A surface rich in charged and polar side chains is hard to grip, because a binder must replace the water around them with something at least as favorable. That is the problem posed by this site on a bacterial NUDIX hydrolase, a helix and its neighboring loops. The binder is a nanobody, numbered sequentially along its chain. All structures and binding outcomes here are predictions from modeled complexes, not measurements.

Target: MERHFSAGGVVIKKERGRPKVLLIKDGYGRWTWPKGHIEKGESPEQAAIREISEETGQKKIEVVEELGKQQYYFTLKGKKIFKTVYIFLVKAAAREKLAVQTSEVQCAGWFRPEEAAGRIEYKGSRSLLEEGIDIFRRKFC

Starting nanobody: EVQLVESGGGLVQAGESLRLSCAASGSIAGYKSMGWYRQPPGKQREGVAAITNAGAEIYAESVKGRFAISKANAKNTVYLQMNSLRPEDTAVYYCKVKFPGANYWGQGTQVTVSS

Predicted starting complex, target first:
């Protein structure tokens, strides 16, 4: 069985005292957190930072802690693949503009926590998102 | 197609500094990131530092605080300032430029750090 590894993050900033959560609309049209493949020689943390920056144009971002991982199967070109996605809580700067790379994602936005939880479309993602929001509030709010 | 030319490698003593450069020939419009990898003798290639098109800097834990990556956008050039070098930093250093769907690598430049 072929195994794939990705990393990404629940990216949160503090704007006027309130948390805002970064979501992207991926190539399949679904709202999710930014993520992408871990390259050879990268740690999951390194890959998360790189992918977030590549997809959304964020520069001033730092990993706060690991939230967990998602694991699932999917089929690609007739092959069954077992995928692991490492998910980090990532803090972003309050006033940095989004610059989406349209070859990778359809769009991106900053959402209030409740709105982000309602928008996220992949199974199991909401609980990690909510955990990230809770941790962020305790540490920075 | 993009060609990458590394320079700045050499033989130095522990504690000294080197600055690597990587110049891209041809257009790099639309690139996602540029970076440095290294292959120590008898080991697999490992990531050292990367800088995204937005300017985010990513470092391997073993080099944080000693190495600094930067870019000169007007020159299509990425730099690696390597300070406080150690014998374990000895490796062939490779430049990489990443695009959607494609990666380009340089030929590599040797860095040797003697005790």
């Amino acid at each position: 069985m072929e195994r794939h590894f990705s990393a990404g993050g629940v990216v949160i900033k503090k704007e006027r005292g309130r948390p805002k959560v970064l979501l992207i609309k991926d190539g399949y049209g679904r709202w999710t957190w930014p993520k992408g493949h871990i390259e050879k020689g990268e740690s999951p943390e390194q890959a998360a930072i790189r992918e977030i920056s590549e997809e959304t144009g964020q520069k001033k971002i730092e990993v706060v802690e690991e939230l967990g991982k998602q694991q699932y199967y999917f089929t690609l070109k007739g092959k069954k693949i077992f995928k692991t996605v490492y998910i980090f809580l990532v803090k972003a700067a309050a006033r940095e503009k989004l610059a989406v790379q349209t070859s990778e994602v359809q769009c991106a936005g900053w959402f209030r926590p409740e709105e982000a939880a309602g928008r996220i479309e992949y199974k199991g993602s909401r609980s990690l998102l909510e955990e990230g929001i809770d941790i962020f509030r305790r540490k920075f709010c | 197609e993009v060609q990458l030319v590394e320079s700045g490698g050499g033989l130095v003593q522990a504690g000294e500094s080197l600055r690597l450069s990587c110049a891209a020939s041809g257009s790099i419009a639309g690139y996602k990131s540029m970076g440095w990898y290294r292959q120590p003798p008898g080991k697999q290639r490992e990531g050292v530092a990367a800088i995204t098109n937005a300017g985010a800097e990513i470092y391997a834990e073993s080099v944080k605080g000693r190495f600094a990556i930067s870019k000169a956008n007007a020159k299509n050039t990425v730099y690696l300032q390597m300070n406080s070098l150690r014998p374990e930093d000895t490796a062939v250093y490779y430049c990489k430029v990443k695009f959607p769907g494609a990666n380009y690598w340089g030929q590599g430049t040797q860095v040797t750090v003697s005790s």

Each variant mutates the template, meaning the best nanobody so far.

## Glycine at 54

What verdict describes the effect of alanine 54 to glycine, in CDR2? Decline, and the predicted drop is large. The binder's Ala54 rests against the target's Gly57, whereas the variant has no reliable placement. Losing the methyl group may remove that contact and loosen the loop.

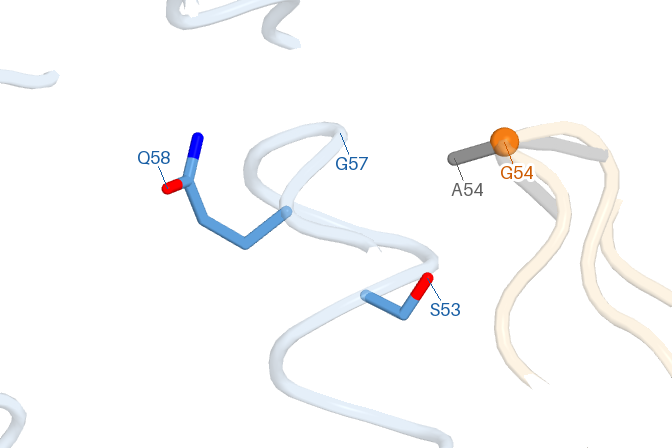
Alanine 54 to glycine on the template's pose, near target Ser53 and Gly57, with old side chains gray, new ones orange and target residues blue. These views use one predicted model apiece and draw its polar contacts as dashes; the text counts only contacts that most of the models share.

## Positions 52, 58 and 100

Do threonine 52 to valine, isoleucine 58 to methionine and proline 100 to leucine damage binding? They do; predicted binding suffers badly, and the pose becomes uncertain. In the template, Thr52 hydrogen-bonds to target Ser53, Ile58 lies against target Gln46 and Arg50, and Pro100 meets target Ser103. Valine cannot make that hydrogen bond, but any of the mutations could be responsible.

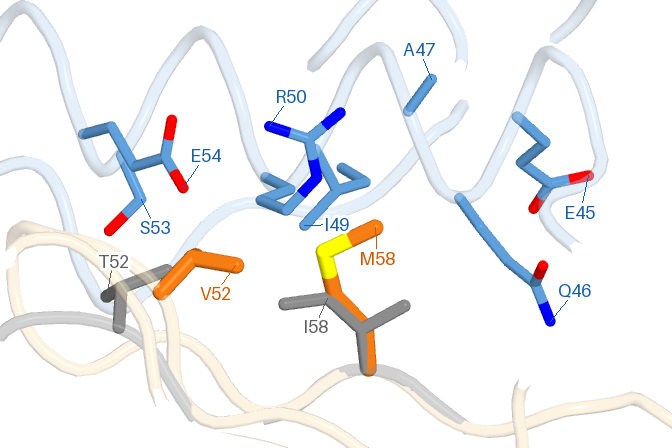
Threonine 52 to valine and isoleucine 58 to methionine on the template's pose, beside target Gln46, Arg50 and Ser53.

## Arginine at 96

Does lysine 96 to arginine, in CDR3, leave the target held more firmly? Yes, the model expects a firmer hold. Both side chains form a salt bridge with target Glu39, so the gain may come from arginine's flat guanidinium group pairing better with the carboxylate. Arg96 joins the template.

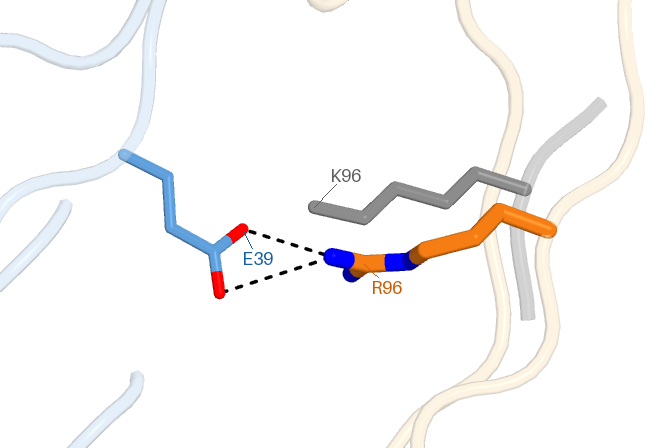
Lysine 96 to arginine, with target Glu39.

## Methionine at 54

Would alanine 54 to methionine improve, impair or maintain binding? It likely impairs it severely. Alanine's contact with target Gly57 gives way to an unsettled complex. A long, flexible chain may fit this spot poorly, though no dependable contacts show why.

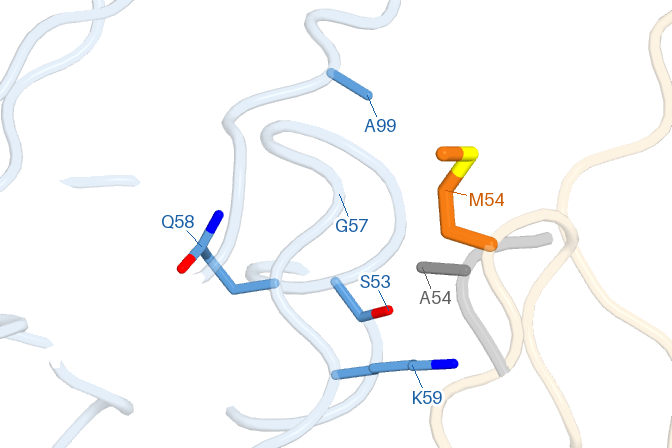
Alanine 54 to methionine, near target Ser53, Gly57 and Ala99.

## Positions 32, 55 and 58

What follows from lysine 32 to arginine, glycine 55 to alanine and isoleucine 58 to asparagine? A steep predicted decline, with no trustworthy pose. The template's Lys32, in CDR1, forms salt bridges with target Glu54 and Glu104, and its Gly55 grazes target Lys59. Asparagine would put a polar group where Ile58 packs against the target helix, a plausible cost that this variant cannot isolate.

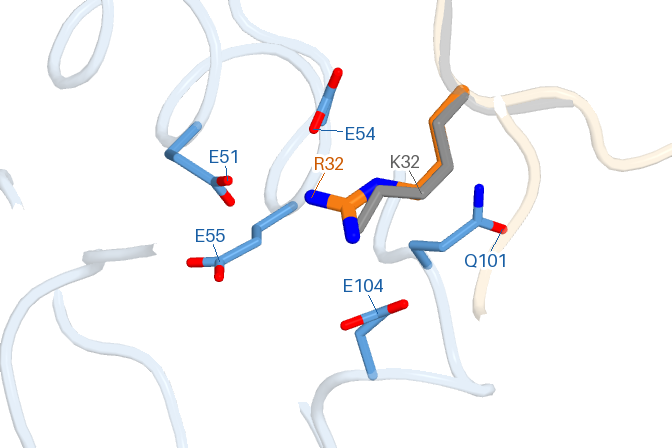
Lysine 32 to arginine on the template's pose, near target Glu54 and Glu104.

## Arginine at 53

Does asparagine 53 to arginine harm binding? It doesn't; predicted binding improves. The binder's Asn53 has no consistent partner, while the longer arginine just reaches target Ala99 and Gln101. Such light contact only partly explains the gain. Arg53 is kept.

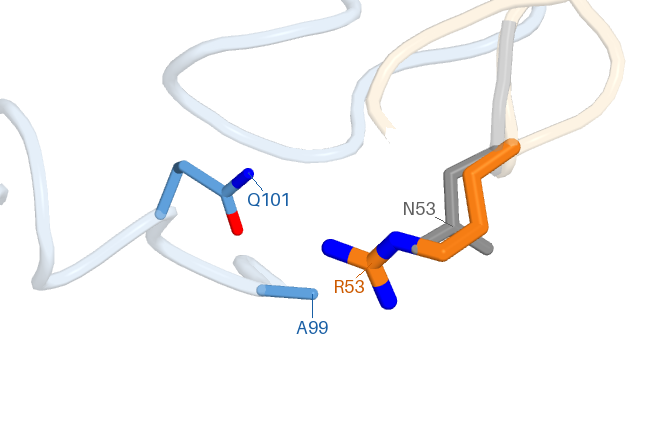
Asparagine 53 to arginine, with target Ala99 and Gln101.

## Arginine at 98

Is the target bound more firmly after lysine 98 to arginine? Yes, according to the prediction. The binder's Lys98 pairs with target Glu39 and Glu54. Arginine also bridges to target Glu51 and packs against Glu39 and Arg50, so its broad charged group seems to suit this acidic cluster despite Arg50's like charge. The binder's Gly47 gains a backbone hydrogen bond with target Gly41, while its Tyr59 loses one to target Gln46. Arg98 is carried forward.

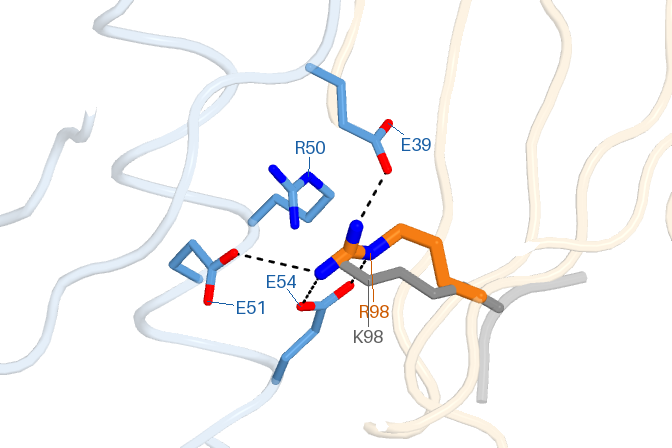
Lysine 98 to arginine, among target Glu39, Arg50, Glu51 and Glu54.

## Aspartate at 59

Would tyrosine 59 to aspartate help, hurt or change nothing? It likely hurts a great deal. The binder's Tyr59 only brushes target Gln46. Aspartate makes a backbone hydrogen bond there, and binder Gln44 gains a hydrogen bond to target Lys40. However, the binder loses its Gly47 bond to target Gly41, along with the packing of Ser33 and Arg98 on the target helix. The tyrosine may help keep the wider interface aligned.

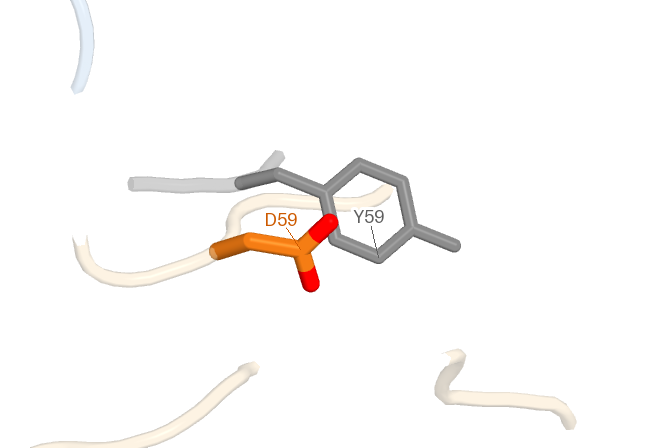
Tyrosine 59 to aspartate, with no target residue close enough to draw.

## Positions 30, 54 and 55

Which word sums up glycine 30 to aspartate, alanine 54 to tyrosine and glycine 55 to glutamate? Improvement, as modeled. The binder's Tyr54 extends its packing beyond target Gly57 to Glu54 and Ala99, and its Glu55 forms a salt bridge with target Lys59. Asp30, like the glycine before it, skims target Gln101. These gains apparently outweigh losing binder Lys32's bridge to target Glu54 and binder Pro100's packing on target Ser103. All three mutations enter the template.

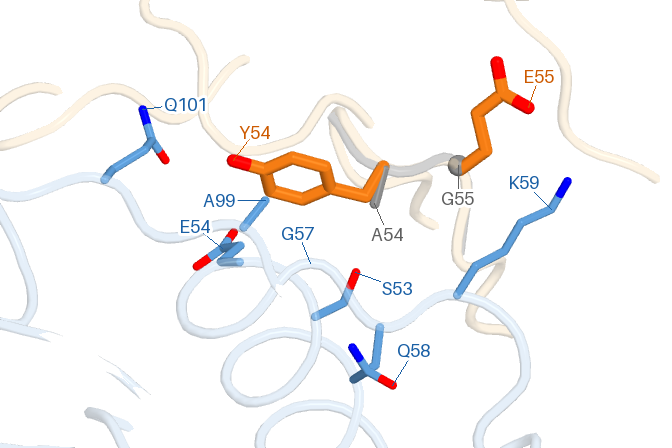
Alanine 54 to tyrosine and glycine 55 to glutamate, near target Glu54, Gly57, Lys59 and Ala99.

## Alanine at 54

Does changing tyrosine 54 to alanine damage binding? It does; predicted binding suffers. Alanine keeps target Gly57 but cannot reach target Glu54 or Ala99, although binder Pro100 regains its packing on target Ser103. This reversal isolates the tyrosine's contribution, which probably comes from its broad ring.

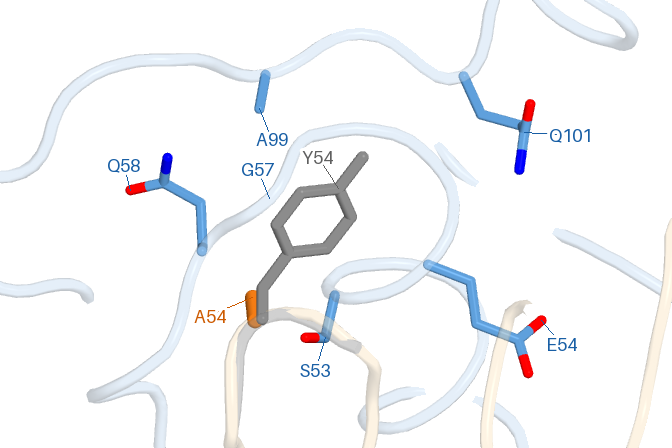
Tyrosine 54 to alanine, near target Glu54, Gly57 and Ala99.

## Positions 54, 58 and 100

Do tyrosine 54 to glutamate, isoleucine 58 to leucine and proline 100 to leucine tighten the hold? No, it is predicted to be far looser, and the docking is unreliable. Glutamate replaces the ring with a negative charge near target Glu54. Leucine could disturb Ile58's fit against target Gln46, Ile49 and Arg50, while Pro100 had only faint contacts to lose. Their separate effects are unknown.

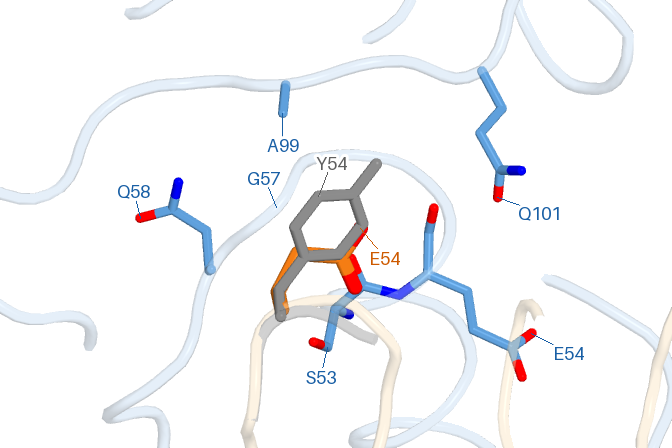
Tyrosine 54 to glutamate on the template's pose, near target Glu54, Gly57 and Ala99.

## Positions 30, 31 and 100

Would aspartate 30 to tyrosine, tyrosine 31 to histidine and proline 100 to tyrosine improve, impair or maintain binding? They likely impair it sharply, leaving no credible pose. All three template residues lie at the fringe of target Gln101, with Pro100 also near target Ser103 and Glu104. These slight contacts do not explain the drop; altered loop shapes might.

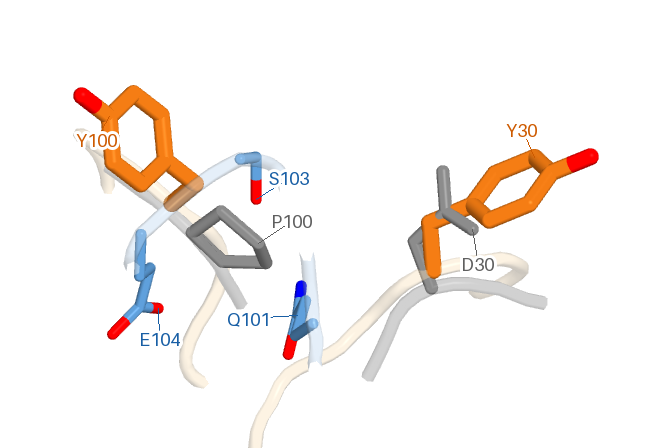
Aspartate 30 to tyrosine and proline 100 to tyrosine, near target Gln101, Ser103 and Glu104.

## Proline at 54

What does tyrosine 54 to proline bring? Decline, a large one in the model. Proline keeps only the contact with target Gly57, though binder Lys32 recovers its bridge to target Glu54. Alanine lost the same packing at less cost, so proline may also strain the CDR2 backbone.

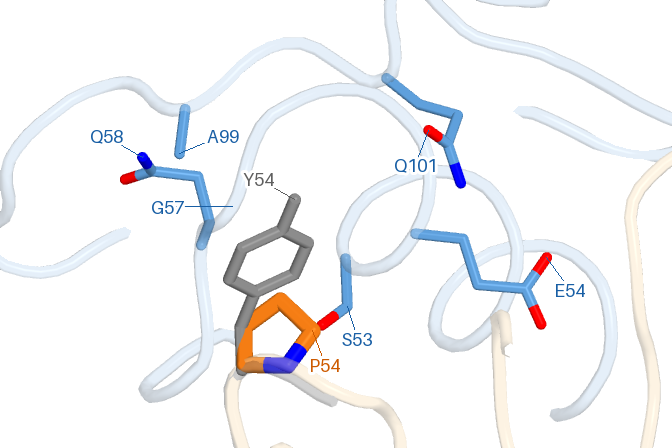
Tyrosine 54 to proline, near target Glu54, Gly57 and Ala99.

## Positions 33, 54 and 59

Do serine 33 to asparagine, tyrosine 54 to phenylalanine and tyrosine 59 to phenylalanine harm binding? They do; predicted binding falls steeply, and the placement is doubtful. The binder's Ser33 hydrogen-bonds to target Glu54, where asparagine may be too bulky. Both tyrosines keep their rings but lose their hydroxyls, and this variant cannot tell us which change matters.

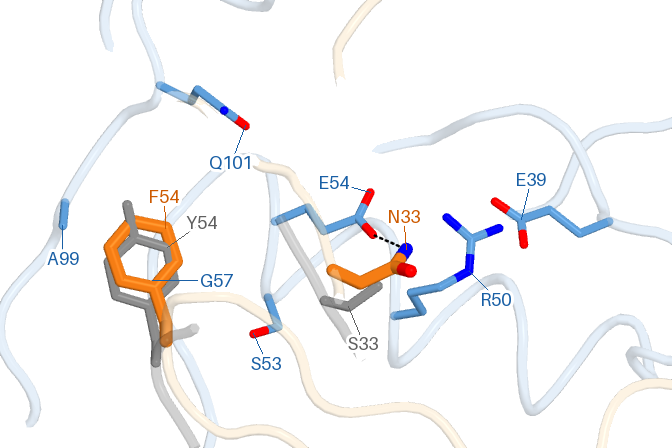
Serine 33 to asparagine and tyrosine 54 to phenylalanine, near target Arg50, Glu54 and Gly57.

## Arginine at 59

Does tyrosine 59 to arginine give a firmer grip? No, a weaker one is predicted. Either side chain makes only glancing contact with target Gln46, and binder Lys32 regains its bridge to target Glu54, so the contacts do not account for the loss. With both charges disfavored here, the tyrosine may be supporting the nanobody's own structure.

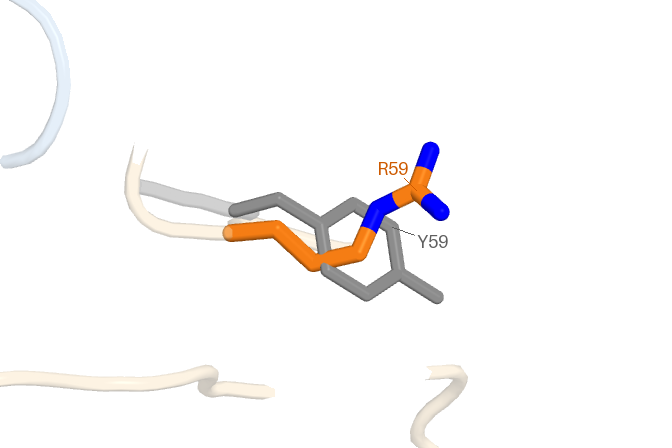
Tyrosine 59 to arginine, with no target residue near enough to show.

## Positions 55 and 99

Would glutamate 55 to aspartate and phenylalanine 99 to leucine raise, lower or maintain affinity? They likely raise it. The binder's Asp55 still packs against target Lys59 but loses the salt bridge, and binder position 99 has no lasting target contact either way. Binder Ser33 now packs against target Arg50, and binder Gly47 gains a backbone hydrogen bond to target Gln46. A subtle reseating may be responsible, though neither mutation can be credited alone. Both are kept.

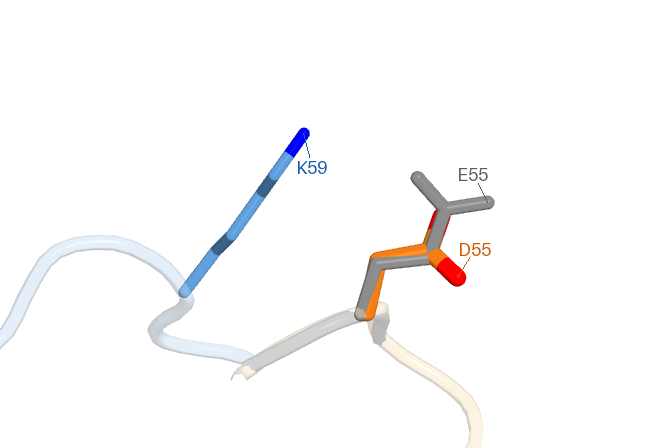
Glutamate 55 to aspartate, with target Lys59.

## What the predictions favor

This last template is the best design overall, with a confidently modeled interface and predicted binding far better than at the start. It carries Asp30, Arg53, Tyr54, Asp55, Arg96, Arg98 and Leu99.

Final nanobody: EVQLVESGGGLVQAGESLRLSCAASGSIADYKSMGWYRQPPGKQREGVAAITRYDAEIYAESVKGRFAISKANAKNTVYLQMNSLRPEDTAVYYCRVRLPGANYWGQGTQVTVSS

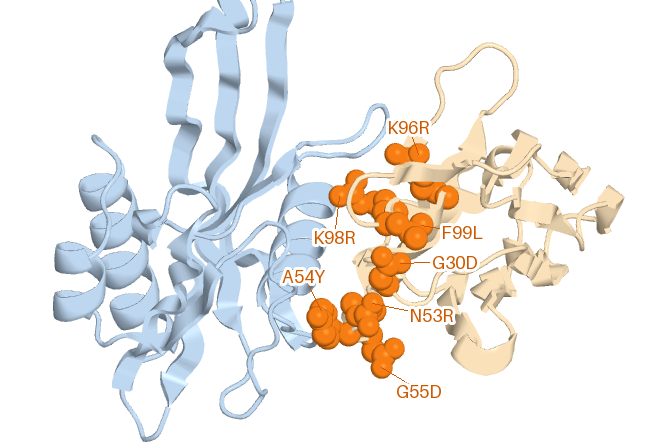
The final complex, with the target pale blue, the binder pale orange and side chains that differ from the start as orange spheres.

The predictions favor arginine at binder positions 96 and 98, facing the target's Glu39, Glu51 and Glu54, and at 53, reaching toward target Gln101. They favor tyrosine at binder position 54, spread across target Glu54, Gly57 and Ala99. A short acidic residue at binder position 55 suits target Lys59 without needing a salt bridge.

Along the target helix, the best design retains small hydrogen-bonding side chains at Ser33 and Thr52 and hydrophobic packing at Ile58, although none was tested alone. Its framework residues Tyr37 and Gly47 hold the target loop at Glu39 and Gly41.

The models argue against glycine, methionine or proline at binder position 54, and against replacing binder Tyr59 with aspartate or arginine. Every variant that replaced binder Pro100 also fared badly, though always alongside other mutations.